# Designing a minibinder against a bacterial transferase

The target is a bacterial transferase, or possibly one domain of it.

Target sequence: MNILQGQFCVIFPDVKIGEGTRLGNFVLIRSNTRIGKDCTIGSYVDIEGEVSIGDHVSLQSSCYLTRGVVIEDEVFCGPRVTTMNDRRICHRRKHLIFERAAPRILRAARVGGGSVLLPGVTIGENAFVGAGSVVVKDVADGVIVLGNPARVIGRVPPEEIL

Starting binder sequence: QSFSRWFKELAGDYELGIEVFKYVMINAEEVTVEEVAKKFGITEEQAEQVRDRFKKEYDIEFIN

All the structures and outcomes described here are computed predictions, not experimental measurements.

## The binder's N-terminus

By the model's reckoning, the S2D variant is a far weaker binder than the starting design. The binder's Ser2, in the loop before helix 1, rests against target Arg107 and hydrogen-bonds to target Glu125. With aspartate there, the binder cannot be placed reliably on the target. A likely reason is that a hydroxyl can donate a hydrogen bond to Glu125, whereas a carboxylate repels it.

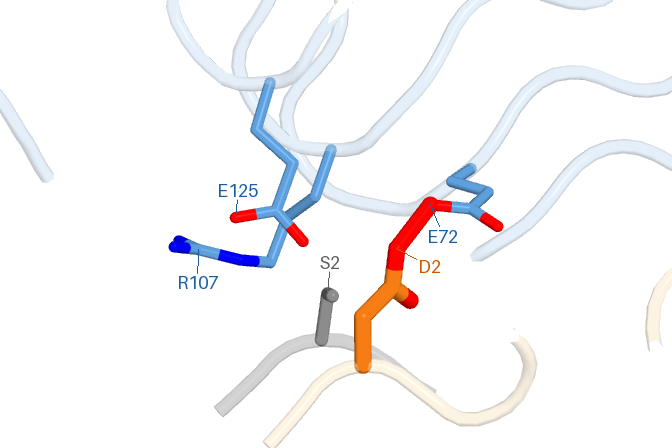
S2D near target Glu72, Arg107 and Glu125, with the old side chain in gray, the new one in orange and target residues in blue. Only one of the repeated predictions is pictured each time, with dashes for its possible hydrogen bonds; the text follows the consensus of the predictions, so the two can differ.

## The loop facing target Lys16 and Arg34

E29K is likely a large setback. The binder's Glu29, in the loop after helix 2, forms salt bridges with target Lys16 and Arg34. Lysine keeps no lasting contact, probably because it brings a positive charge to a positive patch. The effect spreads into helix 2, where Met25 loses its backbone hydrogen bond to target Arg34 and Ile26 leaves target Ser52.

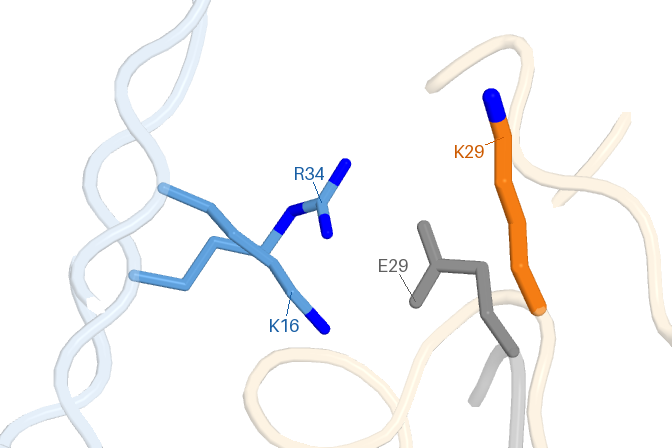
E29K beside target Lys16 and Arg34.

After E29R, the modelled interface is plausibly much less stable than in the starting design. Arginine also reverses the charge that paired with target Lys16 and Arg34, and this time no dependable binding position emerges. The similar outcomes of two differently shaped basic side chains point to charge as the problem.

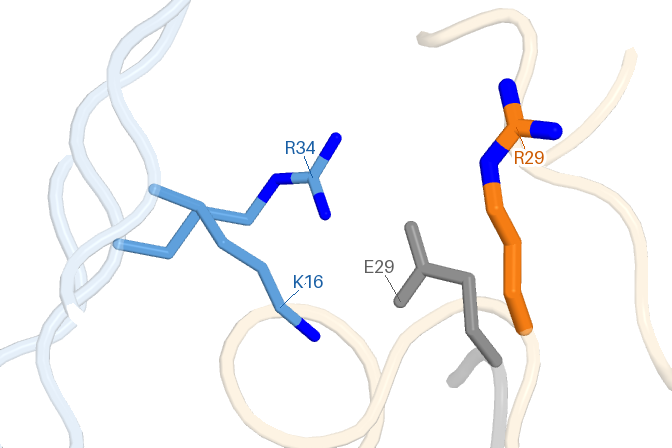
E29R beside target Lys16 and Arg34.

If E29S is introduced into the starting design, binding is predicted to weaken, though less severely. Serine replaces the two salt bridges with no persistent contact. The binder's Met25 again loses its backbone hydrogen bond to target Arg34, and its Phe21 comes away from target Glu72. Since serine adds no repulsion, the result suggests that the glutamate's attraction is valuable in itself.

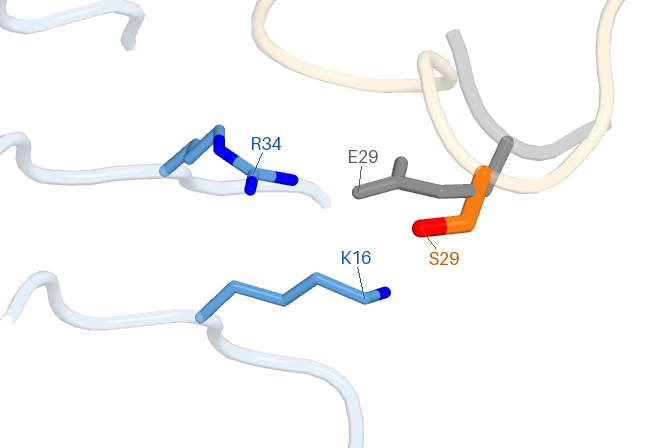
E29S beside target Lys16 and Arg34.

## Helix 4 and the helix 2 face

In the model, the Q49K variant binds about as well as the starting design, which remains the best design so far. Position 49 lies in binder helix 4, and neither glutamine nor lysine makes steady contact with the target. The added charge apparently has nothing to act on, and the mutation is not kept.

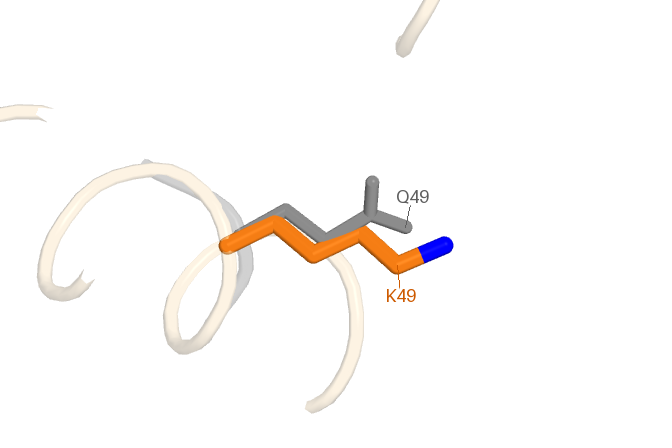
Q49K, with no target residue close enough to be drawn.

K22D is predicted to be a major setback. From helix 2, the binder's Lys22 hydrogen-bonds to the backbone of target Gly68 and lies against Gly68 and Val70. The aspartate variant has no convincing placement on the target. Lysine offers a long hydrocarbon stem for packing and an amino group for hydrogen bonding, and the short, acidic replacement presumably supplies neither.

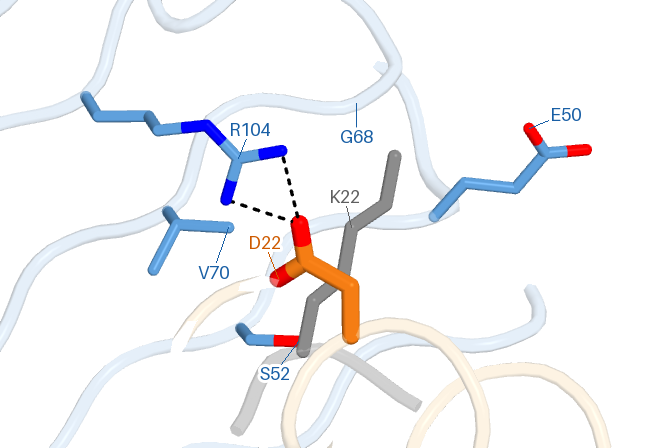
K22D among target Glu50, Ser52, Gly68, Val70 and Arg104.

The predicted interface after I18S is plausibly as stable as before. The binder's Ile18, also in helix 2, packs against target Val70, Arg104 and Leu106, while serine reaches only Arg104.

Other contacts rearrange. The binder's Ser2 gives up target Arg107 and Glu125 for a hydrogen bond to Glu72, and its Ser4 settles against target Leu106. Binder Glu15 trades its salt bridge with target Arg104 for simple packing. These shifts may offset the lost hydrophobic contact, but there is no net gain, so Ile18 stays.

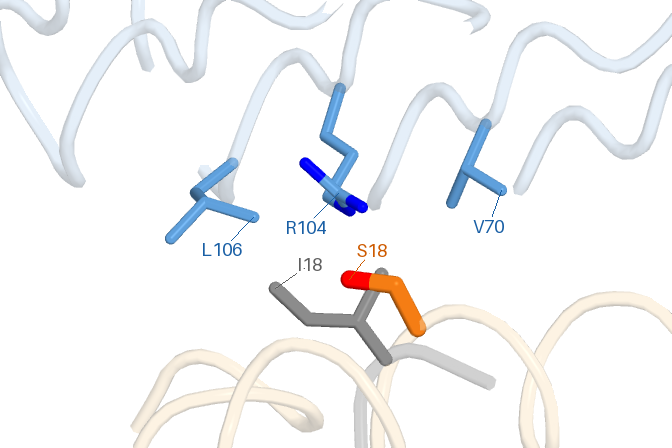
I18S facing target Val70, Arg104 and Leu106.

With Y58D in the binder, binding is expected to weaken sharply relative to the starting design. Tyr58, in binder helix 4, lies against target Asp55 and Asp73 and hydrogen-bonds to Asp73. The model finds no trustworthy arrangement for the variant. Aspartate removes the ring and its hydroxyl and sets a negative charge beside two others, so lost packing and repulsion may both contribute.

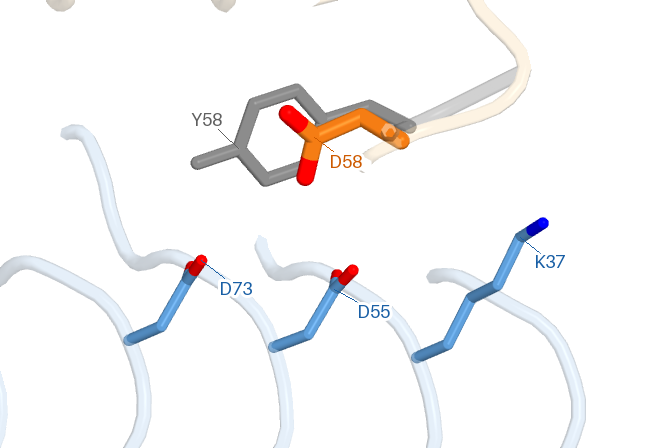
Y58D near target Lys37, Asp55 and Asp73.

## Helix 1 and the end of helix 4

As the model judges it, the S4R variant is about as good a binder as the starting design. Ser4, in binder helix 1, hydrogen-bonds to target Glu72 through both backbone and side chain. Arginine instead packs against target Leu106 and Glu125 and forms a salt bridge with Glu125. One set of polar contacts seems to be exchanged for another of similar worth, and Ser4 is retained.

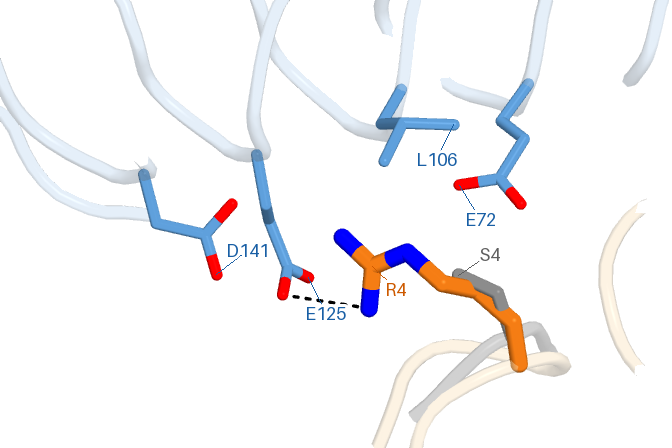
S4R among target Glu72, Leu106, Glu125 and Asp141.

E57V is likely an improvement on the starting design. The binder's Glu57, in helix 4, makes a backbone hydrogen bond to target Lys37, and valine preserves it, so the contacts do not explain the predicted gain. One possibility is that it helps to remove a negative charge from the helix that faces target Asp55 and Asp73. This variant becomes the best design so far, and E57V is carried forward.

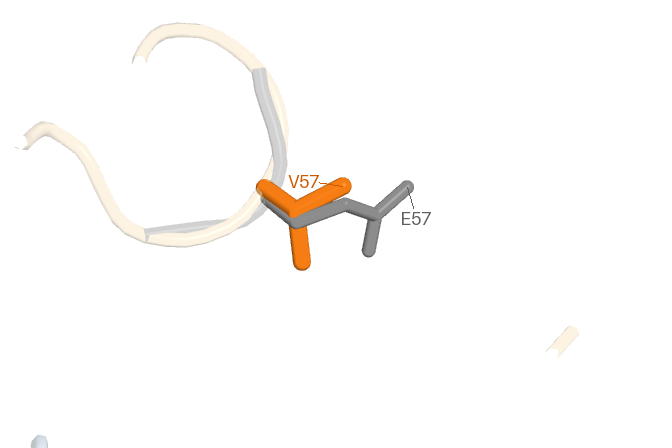
E57V, with no target residue close enough to be drawn.

## Helix 2 around target Leu106

Adding I18D to the E57V design gives a computed interface that is plausibly far less stable. In place of isoleucine's packing against target Val70, Arg104 and Leu106, the model offers no reliable complex at all. Lost packing alone is an unlikely explanation, because serine is tolerated here. More probably, a charged carboxylate is costly to bury beside Val70 and Leu106, even with Arg104 nearby.

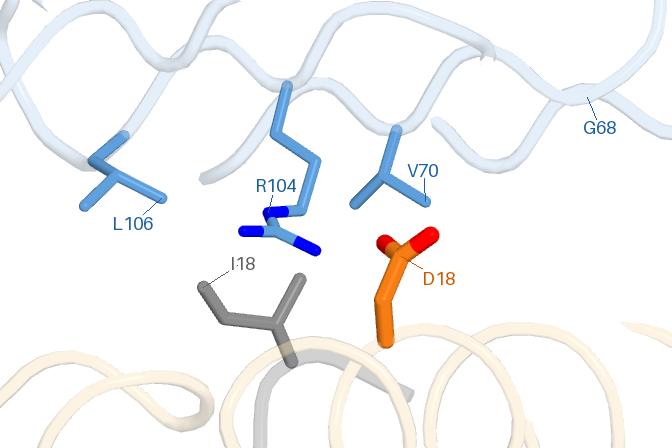
I18D near target Gly68, Val70, Arg104 and Leu106.

If Y14R is introduced into the best design so far, binding is predicted to improve. Tyr14, in binder helix 2, rests on target Leu106. Arginine gives up that contact and forms salt bridges with target Glu125 and Asp141, the acidic pair that binder Arg5 also engages. Its long, positive side chain appears to gain more from these two partners than the ring gains from one leucine. Y14R is carried forward alongside E57V.

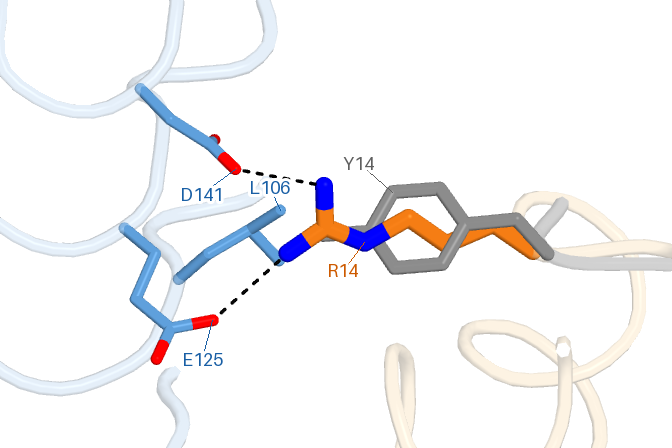
Y14R near target Leu106, Glu125 and Asp141.

## Helix 3 and the binder's C-terminus

The model rates the E35D variant about level with the best design so far. Neither acidic side chain at this position in binder helix 3 holds a contact with the target. Elsewhere, binder Lys22 gains packing and a backbone hydrogen bond with target Ser52, while binder Ile26 loses its contact with that serine. The exchange seems to balance out, and the mutation is left behind.

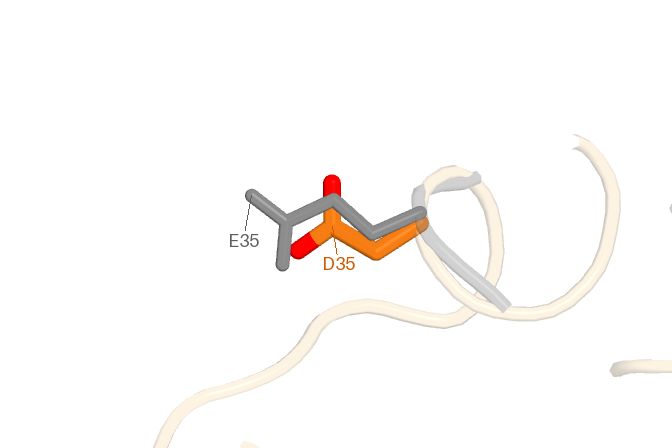
E35D, with no target residue close enough to be drawn.

F62L is likely a step up from the best design so far. Position 62 sits in the binder's C-terminal loop, where neither phenylalanine nor leucine steadily touches the target. The only new contact is elsewhere, with binder Glu29 packing against target Lys16. The smaller side chain may let the binder settle differently, but the contacts leave the cause uncertain. F62L joins Y14R and E57V.

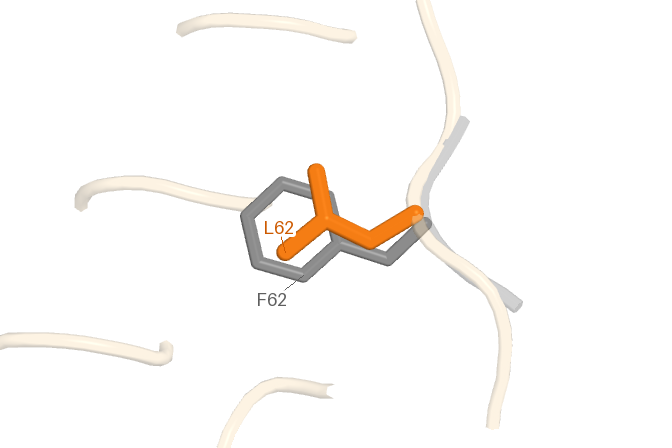
F62L, with no target residue close enough to be drawn.

## The sites at target Arg34 and Val70

After E29I, the predicted interface is plausibly much less stable than in the best design so far. In that design, binder Glu29 packs against target Lys16 and forms a salt bridge with Arg34. Isoleucine only grazes Lys16 and cannot pair with Arg34. Basic, small polar and hydrophobic replacements all fare worse than glutamate, which suggests that this site depends on a negative charge.

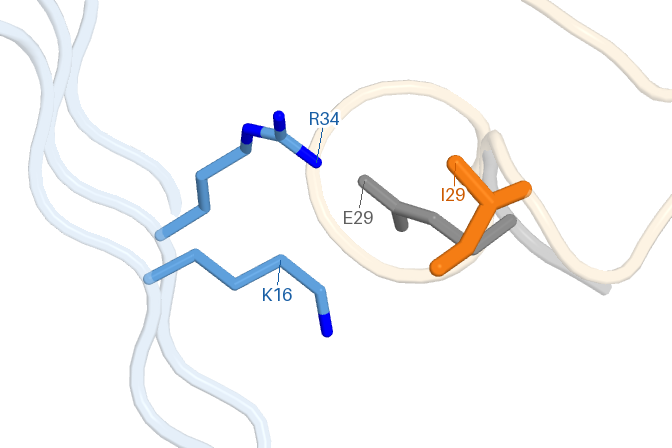
E29I beside target Lys16 and Arg34.

Introducing I18F into the best design so far is expected to weaken binding greatly. Phenylalanine keeps isoleucine's contacts with target Arg104 and Leu106 but loses Val70. Although binder Phe21 gains contact with target Ser52, binder Ile26 loses it. The binder also loses a salt bridge from Glu19 to target Arg104 and the hydrogen bond from Lys22 to the backbone of target Gly68.

The bulky ring may push helix 2 out of position. Taken with the serine and aspartate variants, this suggests a site that accepts a smaller neutral residue but not extra bulk or a negative charge.

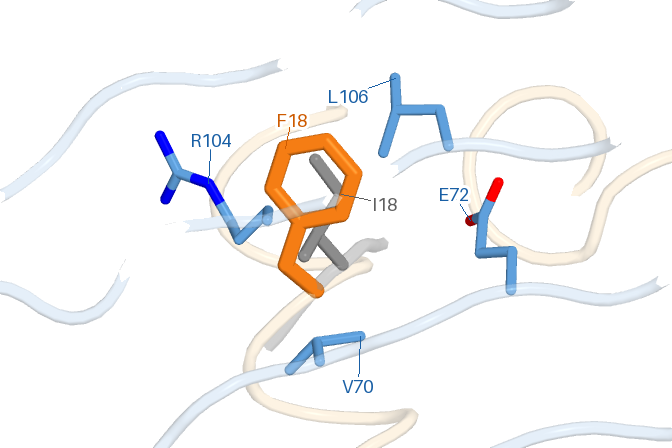
I18F among target Val70, Glu72, Arg104 and Leu106.

## The resulting design

The best design overall combines Y14R, E57V and F62L. It is predicted to bind far better than the starting design, and its interface is modelled with confidence.

Final binder sequence: QSFSRWFKELAGDRELGIEVFKYVMINAEEVTVEEVAKKFGITEEQAEQVRDRFKKVYDIELIN

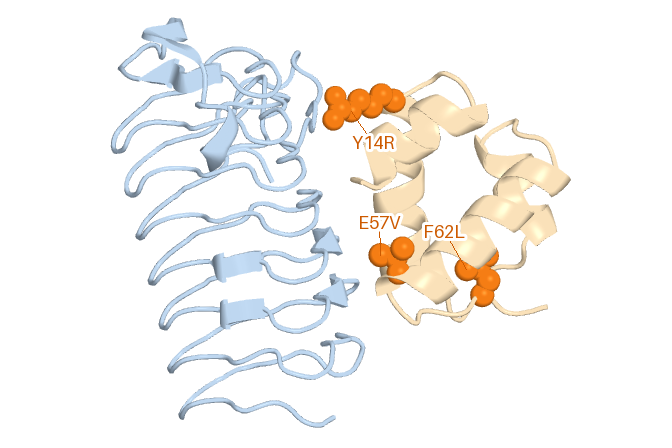
The whole final complex, with the target in pale blue, the binder in pale orange and the side chains that differ from the start as orange spheres.

## What this target wants from a binder

The predictions favor charges that complement the target's own: glutamate at binder position 29 for target Lys16 and Arg34, and arginine at position 14, alongside Arg5, for target Glu125 and Asp141. They also favor hydrogen-bond donors in three places: binder Ser2 for target Glu125, Lys22 for the backbone of target Gly68, and Tyr58 for target Asp73.

Along helix 2, position 18 suits a neutral side chain of modest size, either isoleucine or serine. Binder Phe21, Met25 and Ile26 supply further packing, and Glu15 and Glu19 pair with target Arg104, though none of these is tested by mutation. Position 4 accepts serine or arginine, and positions 35 and 49 are indifferent to the changes tried. Valine at 57 and leucine at 62 are favored for reasons that remain unclear.

The changes to avoid, according to the predictions, are aspartate at binder positions 2, 18, 22 or 58, a bulky ring at 18, and loss or reversal of the negative charge at 29.